# Reading the interface between a nanobody and an anti-sigma factor antagonist

The starting design is a 117-residue nanobody (VHH) that sits against a mostly helical, largely hydrophobic face of its target, an anti-sigma factor antagonist.

Target sequence: MTDKKNGTTKEKLTFERKEASKGFVVLSLIGDLDMWTLPLAKERINGLVQEGKVKIVLDLERMNYIDSSGLGFFIGSLKKLRDAGGDLILINLNAYIYGIFKLIQLQHIIQTYDSLEEASKHF

Starting nanobody: EVQLVESGGGLVQPGRSLTLSCAASGSTSSLYIEGWYRQAPGKQRELVAAILDDLTYYADSVKGRFTISRDNAKNSIYLQMNSLRPEDTALYYCARNDFDPNFPTYWGQGTQVTVSS

In silico complex, binder last:
Amino acid sequence: MTDKKNGTTKEKLTFERKEASKGFVVLSLIGDLDMWTLPLAKERINGLVQEGKVKIVLDLERMNYIDSSGLGFFIGSLKKLRDAGGDLILINLNAYIYGIFKLIQLQHIIQTYDSLEEASKHF
Amino acid sequence: EVQLVESGGGLVQPGRSLTLSCAASGSTSSLYIEGWYRQAPGKQRELVAAILDDLTYYADSVKGRFTISRDNAKNSIYLQMNSLRPEDTALYYCARNDFDPNFPTYWGQGTQVTVSS
Repeated sequence: MTDKKNGTTKEKLTFERKEASKGFVVLSLIGDLDMWTLPLAKERINGLVQEGKVKIVLDLERMNYIDSSGLGFFIGSLKKLRDAGGDLILINLNAYIYGIFKLIQLQHIIQTYDSLEEASKHF
Repeated sequence: EVQLVESGGGLVQPGRSLTLSCAASGSTSSLYIEGWYRQAPGKQRELVAAILDDLTYYADSVKGRFTISRDNAKNSIYLQMNSLRPEDTALYYCARNDFDPNFPTYWGQGTQVTVSS
């Protein structure tokens, strides 16, 4: 598969969804989160909110790349979910993502945990 | 490029209050985290408080005593420091992390707070 203009388009961001107990949804983000894929991620969060799912865990284990637009997505999603009576929690930050969070101290603003088991204790 | 200028430091007695100010100038992104750090002699610089929009963080050592706030019209952040203790003596820095491709941190030059009898 190529990402050439006149050929097959490779998806740069895909999603896997699992339902957890009591309205608690786990959404895995797989690939790149940047200004080009941001609309896809926003659409997924908006869709969950429309379904009444406002307690969301994002699983970041398989993220390859993130830029400032992607970091803004996390902040915007946190605010949207809290305004709707829920919350956003992040899990399984790989070494690359965790390094970025640590450099800018974002882990102090958004709850992050090493596992879904830990995260489930905070809803 | 962002430039940060702190003010409001000084010598105060224990139990008193101070307000630190940090004025930012230059181009700003639409998304950033701002904060106050401090460094006491012989110690590592530590994060005291941070703010992103209406989301805040405080170090355990200052919770309930310090309050961070932002005035968007003045492009400034503040640190209200109440019930000051000798252990709060440090050089206080304003910092800003713009969420851009390089994720740079901008630092002020620092303002000294000394809490002593």

All structures here, and all verdicts on whether a replacement helps, hurts or leaves binding alone, are computed rather than measured. Numbering is sequential along each chain and follows no antibody scheme.

In CDR3, the binder's N97, F99 and F103 gather around target I104, with both phenylalanines also reaching target L71. CDR2 supplies L52 against target I75, L55 against I109, Y57 against H108 and a salt bridge from D53 to K79. Binder I33 in CDR1 meets target L106, while framework L47 rests against target Q105 and H108. This design is the first lead, and each mutant is built on whichever design currently leads.

## 1. Positions 53 and 55

The first mutant changes D to Q at position 53 and L to F at position 55, and it underperforms the starting design in silico. Glutamine lacks the charge that pairs with target K79, and phenylalanine adds bulk beside target I109. Either could matter, but the mutant has no reliable pose to inspect.

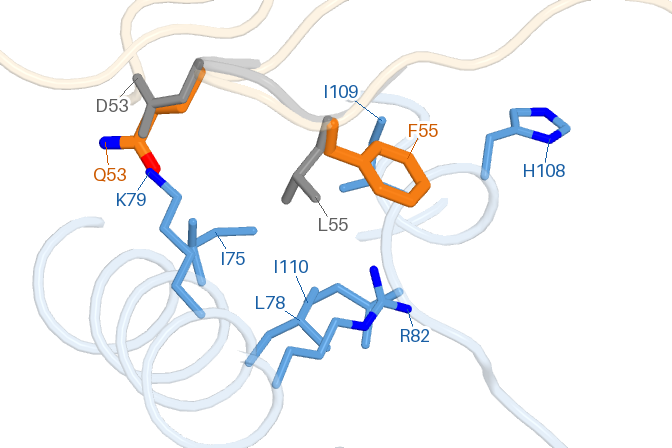
The replacements at 53 and 55, laid onto the earlier pose near target I75, K79 and I109, with old side chains gray, new ones orange and target residues blue. These views use one predicted model apiece and draw its polar contacts as dashes; the text follows the consensus of the predictions, so the two can differ.

## 2. Positions 53 and 57

With D to W at position 53 and Y to K at position 57, predicted affinity is lower. CDR2 gives up both the acid facing target K79 and the ring against target H108. The added positive charge may also be unwelcome near these residues, though the new arrangement is uncertain.

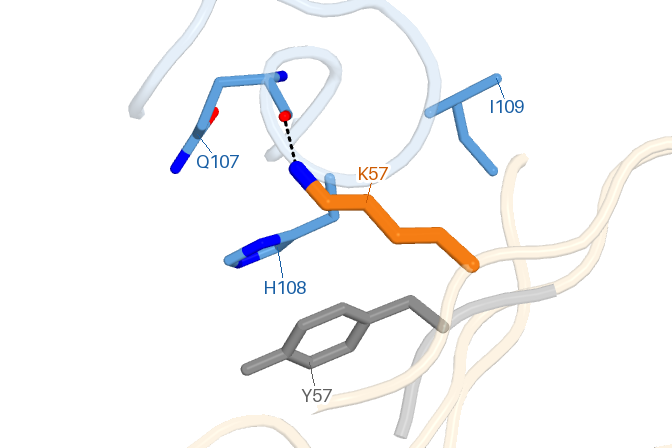
Y to K at position 57, beside target Q107, H108 and I109.

## 3. Positions 53 and 97

Combining D to S at position 53 with N to Q at position 97 is predicted to be deleterious. Serine cannot form the salt bridge to target K79, and glutamine lengthens the side chain lying against target I104. The mutant cannot be placed with confidence, and the two effects cannot be separated.

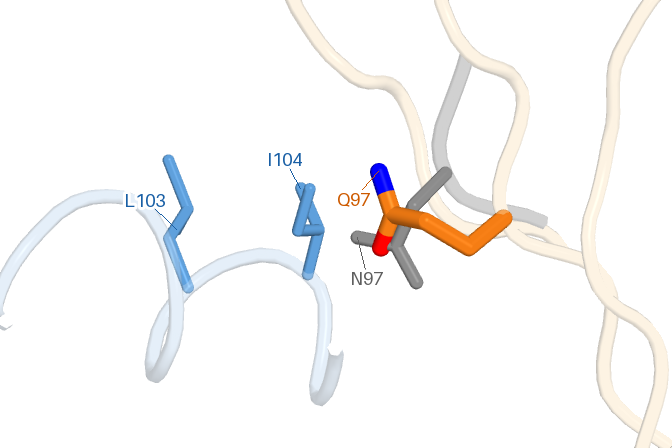
N to Q at position 97, next to target L103 and I104.

## 4. Positions 31 and 99

Here the replacements are L to S at position 31 and F to Q at position 99, and the modelled interaction gets weaker. In the current lead, L31 of CDR1 only grazes the target, whereas F99 lies against target S68, L71 and I104. Losing hydrophobic cover is a plausible cause, without a trustworthy pose to support it.

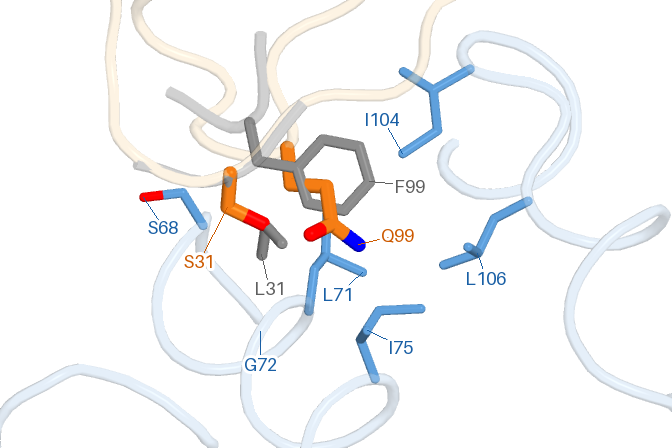
L to S at position 31 and F to Q at position 99, overlaid on the earlier pose near target S68, L71, I75 and I104.

## 5. Position 105

A lone replacement, T to A at position 105, lowers predicted affinity. This CDR3 threonine merely brushes target L103, so its contacts do not explain the result, and the mutant's placement is uncertain. Its branched side chain might help support the loop.

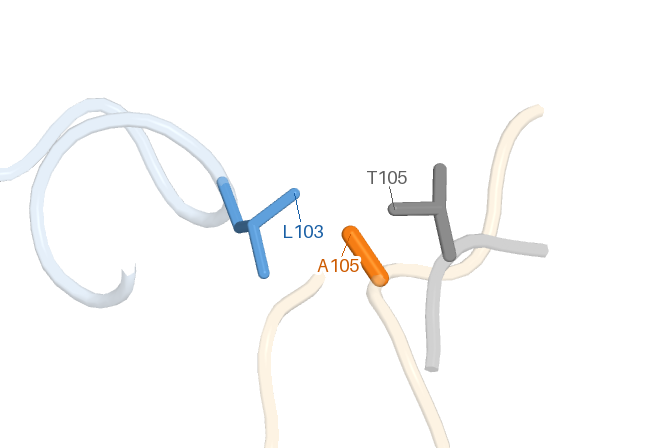
T to A at position 105, with target L103.

## 6. Positions 31 and 103

Changing L to Y at position 31 and F to W at position 103 gives a mutant that underperforms in silico. Binder F103 sits among target D67, L71, I100 and I104, where a larger ring may not fit. Tyrosine also adds bulk near target G72 and I75, and no dependable pose emerges to implicate either.

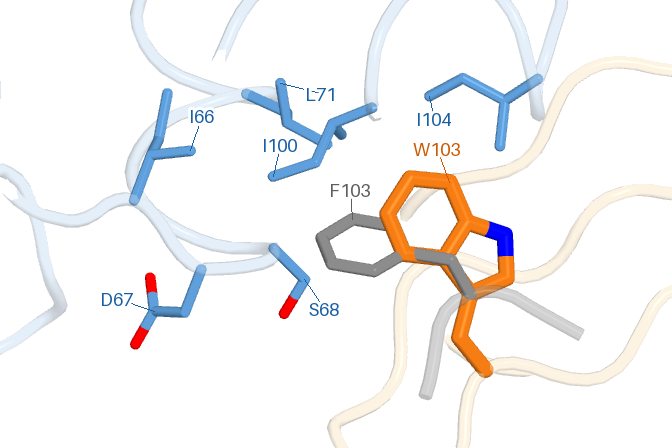
F to W at position 103, superimposed on the earlier pose among target D67, L71, I100 and I104.

## 7. Positions 52 and 99

L to F at position 52, together with F to Y at position 99, weakens the modelled interaction. The first enlarges the residue touching target I75, and the second adds a hydroxyl near nonpolar target L71 and I104. Crowding or a buried polar group could be responsible, but the new contacts are unresolved.

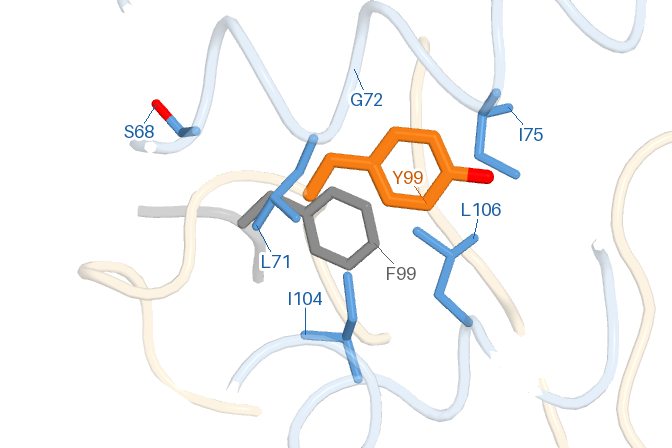
F to Y at position 99, near target S68, L71 and I104.

## 8. Positions 52 and 105

This mutant carries L to K at position 52 and T to D at position 105, and its predicted affinity is lower. Both introduce charge beside hydrophobic target residues, I75 and L103 respectively. Stripping water from an unpaired charge is costly, a reasonable guess at the cause given that the pose is unreliable.

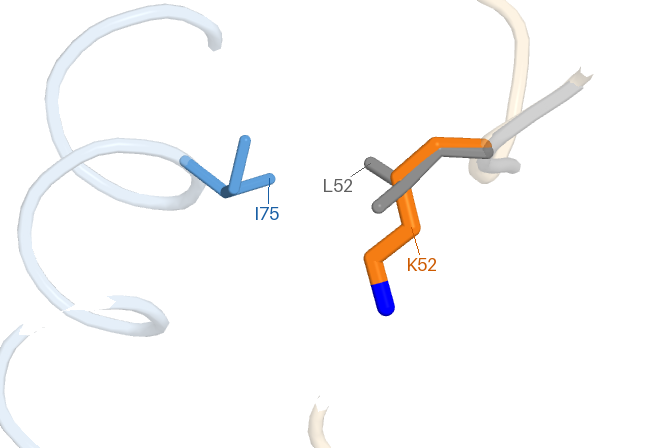
L to K at position 52, laid onto the earlier pose beside target I75.

## 9. Position 97

On its own, N to S at position 97 is predicted to be deleterious. The asparagine rests against target I104, and serine may be too short to do the same job. Although the mutant has no convincing pose, this loss can be assigned to position 97.

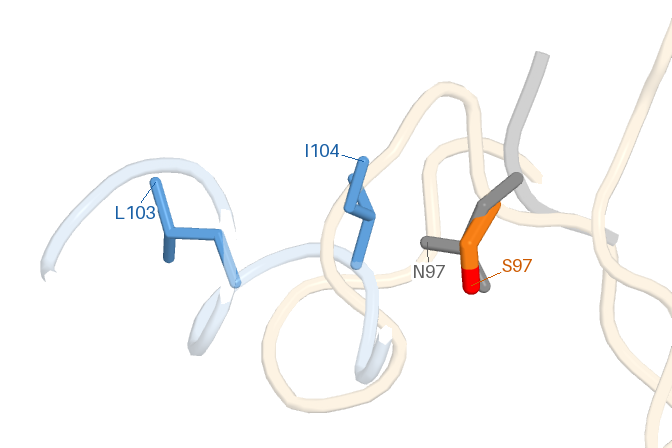
N to S at position 97, overlaid on the earlier pose with target L103 and I104.

## 10. Positions 55 and 97

After L to I at position 55 and N to F at position 97, the modelled interaction gets weaker. Isoleucine moves the branch point of the side chain facing target I109, while phenylalanine puts a large ring in place of the amide beside target I104. The geometry is uncertain, but added hydrophobicity alone appears insufficient. The starting design remains the current lead.

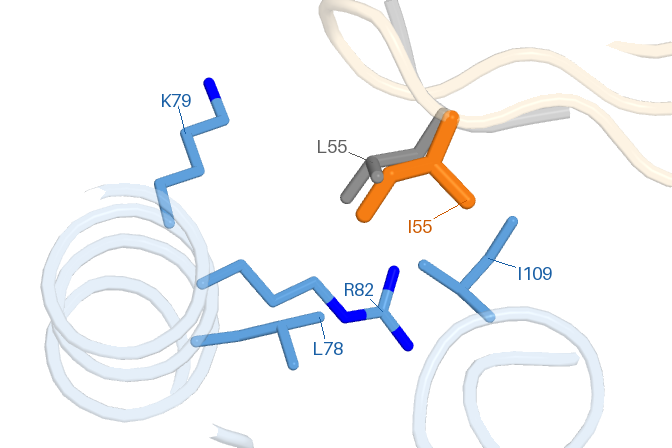
L to I at position 55, set onto the earlier pose near target L78, K79, R82 and I109.

## 11. Positions 52 and 99

The mutant with L to V at position 52 and F to L at position 99 outperforms the current lead in silico, and both replacements carry forward. V52 keeps the contact with target I75 and also reaches I109. L99 still covers target L71 and I104, though this model lacks the earlier contact and backbone hydrogen bond with target S68.

Binder D53 also loses its packing and salt bridge with target K79. A gain despite those losses suggests that smaller aliphatic side chains seat better on this surface, but neither replacement can be credited alone.

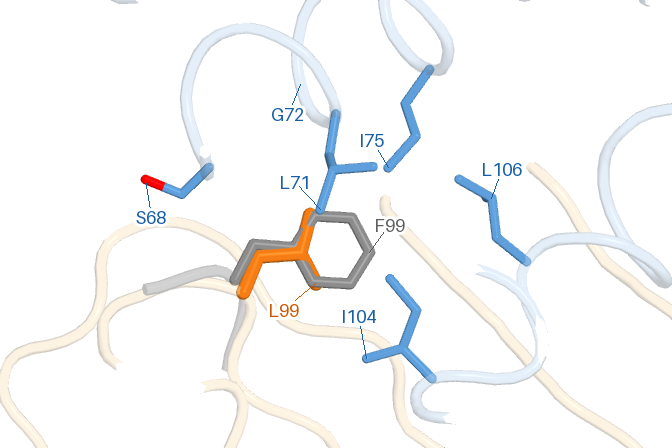
F to L at position 99, among target S68, L71, I75 and I104.

## 12. Position 53

Predicted affinity is higher with D to E at position 53, making this mutant the current lead. The aspartate only skims target I75, whereas glutamate restores the salt bridge to target K79, probably because its extra methylene supplies the reach. Binder L55 also comes into contact with K79.

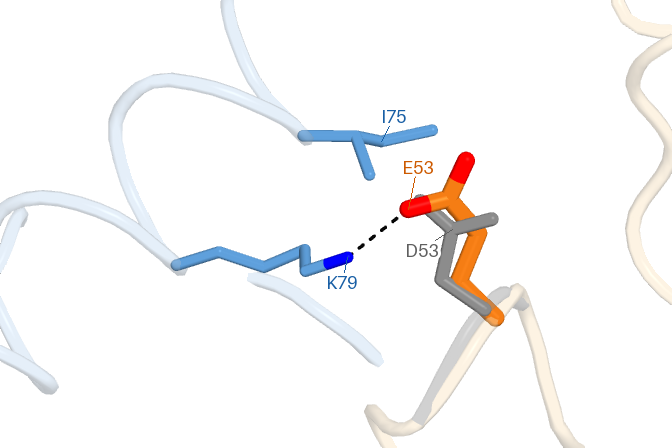
D to E at position 53, with target I75 and K79.

## 13. Positions 53 and 101

With E to L at position 53 and P to S at position 101, the modelled interaction gets stronger, and both are kept. Leucine trades the salt bridge for packing against target I75 and K79. Lysine has a long hydrocarbon stem, so a nonpolar neighbour can suit it.

Position 101 in CDR3 makes no lasting target contact before or after, yet removing proline could let the loop settle differently, so the credit cannot be divided. Elsewhere, binder F103 regains contact with target L71 and I100, while L99 loses a contact with target I75. Binder D54 moves close to target D83, a potentially repulsive pairing.

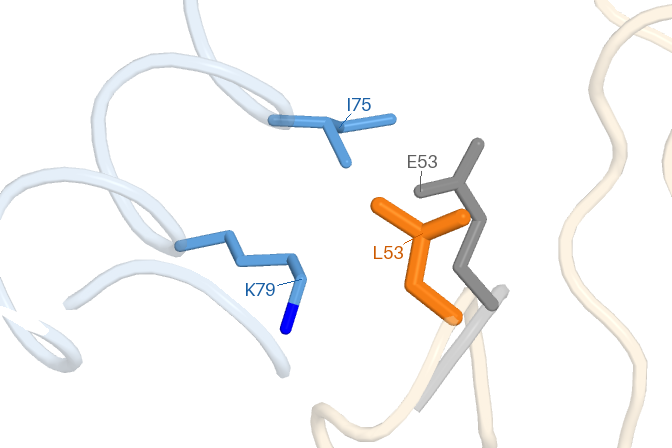
E to L at position 53, beside target I75 and K79.

## 14. Positions 33 and 55

I to E at position 33 plus L to F at position 55 is predicted to be strongly deleterious. In the current lead, I33 lies against target I104 and L106, and L55 fits among target L78, K79 and I109. Charge in the first site and bulk in the second could each be disruptive, but no credible pose is available to show how.

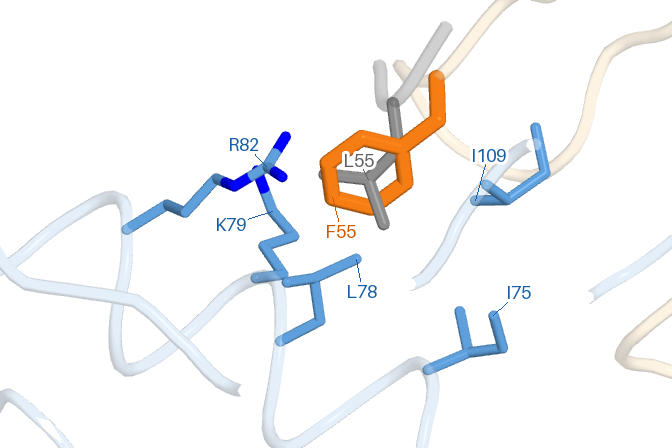
L to F at position 55, near target L78, K79, R82 and I109.

## 15. Positions 53 and 102

Making L to Q at position 53 and N to G at position 102 lowers predicted affinity. Glutamine makes only glancing contact with target I75 and K79, where leucine sits firmly. Position 102 has no persistent target contact either way, though glycine may loosen CDR3. Binder D54 is no longer close to target D83, but any relief appears too small to compensate.

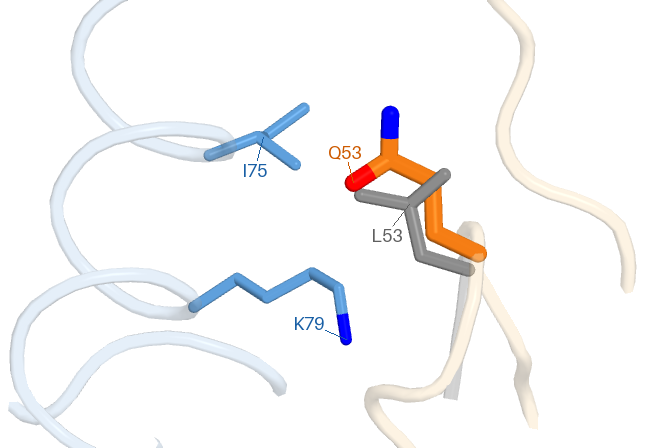
L to Q at position 53, facing target I75 and K79.

## 16. Positions 33 and 99

Carrying I to F at position 33 and L to M at position 99, this mutant underperforms by a wide margin in silico. F33 leaves target I104 and L106 for Q105 and I109. M99 retains target L71 and I104 and adds I75, but loses the backbone hydrogen bond to S68 that L99 makes in the current lead. Binder D54 again separates from target D83. One reading is that the new side chains shift how the binder sits, with the share of each unknown.

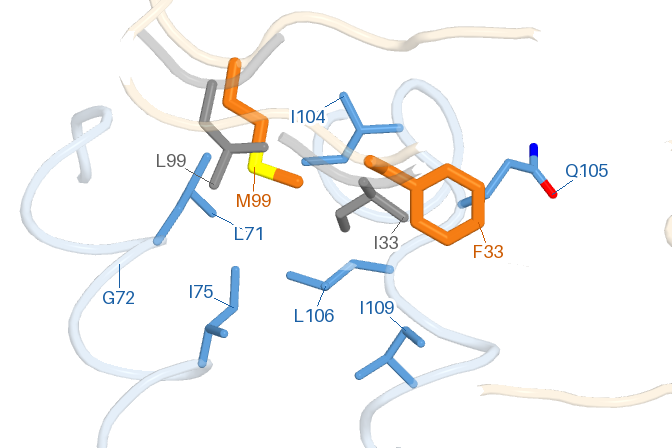
I to F at position 33 and L to M at position 99, among target L71, I75, I104, Q105, L106 and I109.

## 17. Position 100

D to N at position 100 is predicted to be neutral and is not carried forward. Either residue only lightly contacts target S68, which suggests that the charge at this CDR3 position contributes little.

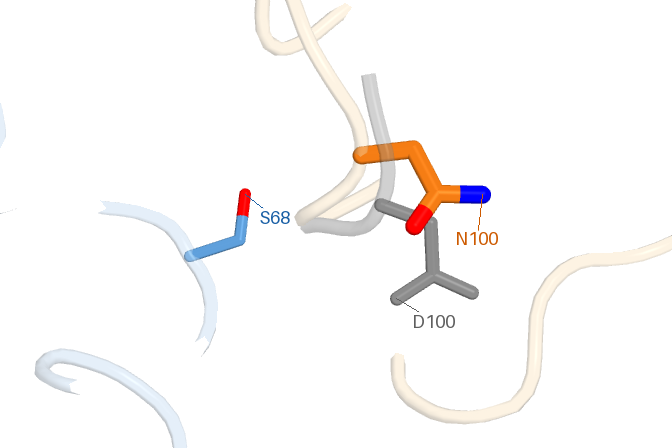
D to N at position 100, next to target S68.

## 18. Position 53

Predicted affinity is about the same after L to M at position 53, so the current lead keeps leucine. Methionine holds the contact with target K79 but no longer packs against I75. A nonpolar chain alongside the lysine may be most of what this position needs.

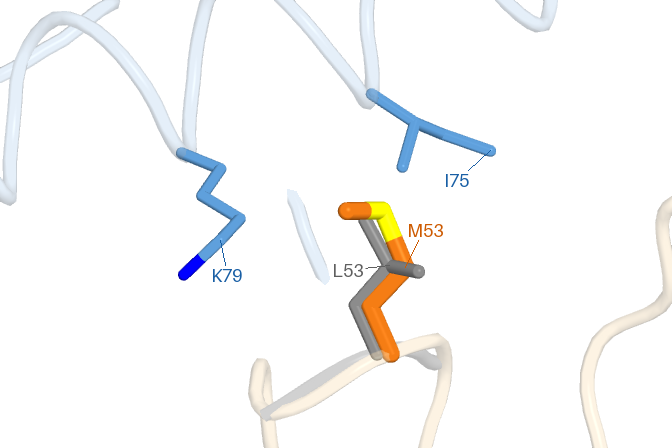
L to M at position 53, with target I75 and K79.

## 19. Position 55

With L to F at position 55 as the only replacement, the modelled interaction gets much weaker. The ring keeps leucine's contacts with target L78, K79 and I109 and even adds R82. However, binder L53 loses its packing against target K79, and D54 moves away from target D83, suggesting that the ring displaces CDR2. An added contact need not mean a better fit. This replacement may also contribute to the losses in mutants 1 and 14.

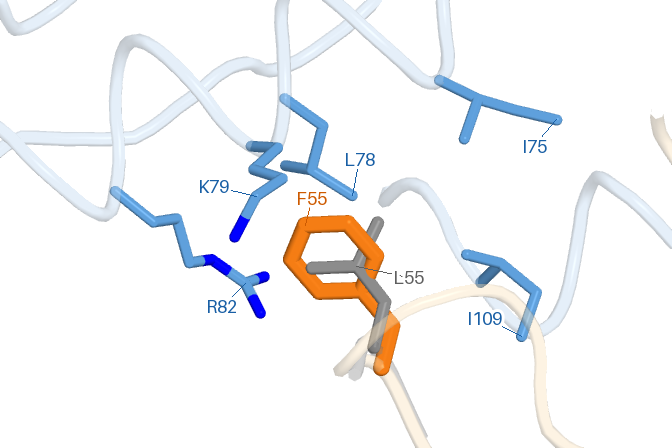
L to F at position 55, among target I75, L78, K79, R82 and I109.

## The resulting design

Mutant 13 is the best overall, with a confidently modelled interface and far higher predicted affinity than the start. Its net replacements are L to V at position 52, D to L at position 53, F to L at position 99 and P to S at position 101.

Final nanobody: EVQLVESGGGLVQPGRSLTLSCAASGSTSSLYIEGWYRQAPGKQRELVAAIVLDLTYYADSVKGRFTISRDNAKNSIYLQMNSLRPEDTALYYCARNDLDSNFPTYWGQGTQVTVSS

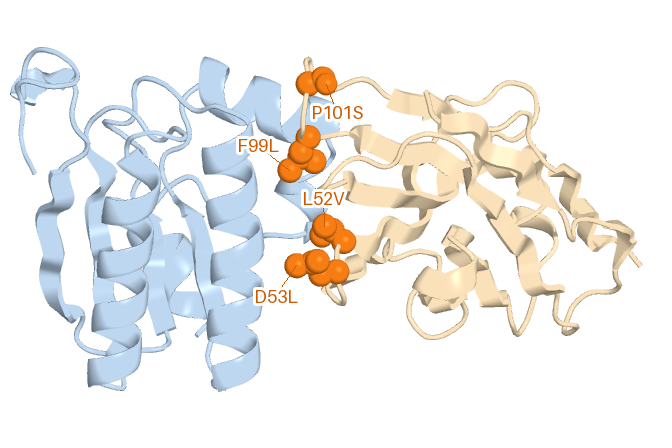
The whole final complex, with the target pale blue, the binder pale orange and side chains that differ from the start as orange spheres.

## What this target wants from a binder

The predictions favor moderately sized aliphatic side chains across the hydrophobic face. In CDR2, that means valine at 52 against target I75 and I109, leucine or methionine at 53 alongside target K79, and leucine at 55 among target L78, K79 and I109. Binder D54 provides a salt bridge to K79 in the final model, despite the nearby target D83.

Around target I104, the favored design has isoleucine at 33, leucine at 99, phenylalanine at 103 and asparagine at 97. Binder N97 hydrogen bonds to the backbone of target L103, and the backbone of L99 bonds to target S68. Binder L31 against target I75, and L47 and Y57 against target H108, complete the interface.

The clearest things to avoid are phenylalanine at 55, serine at 97 and alanine at 105, each predicted to be deleterious alone. Paired replacements argue more tentatively against charge or aromatic bulk at 33 and 52, polar groups at 99 and a larger ring at 103. Overall, the predictions favor a close nonpolar fit over extra size.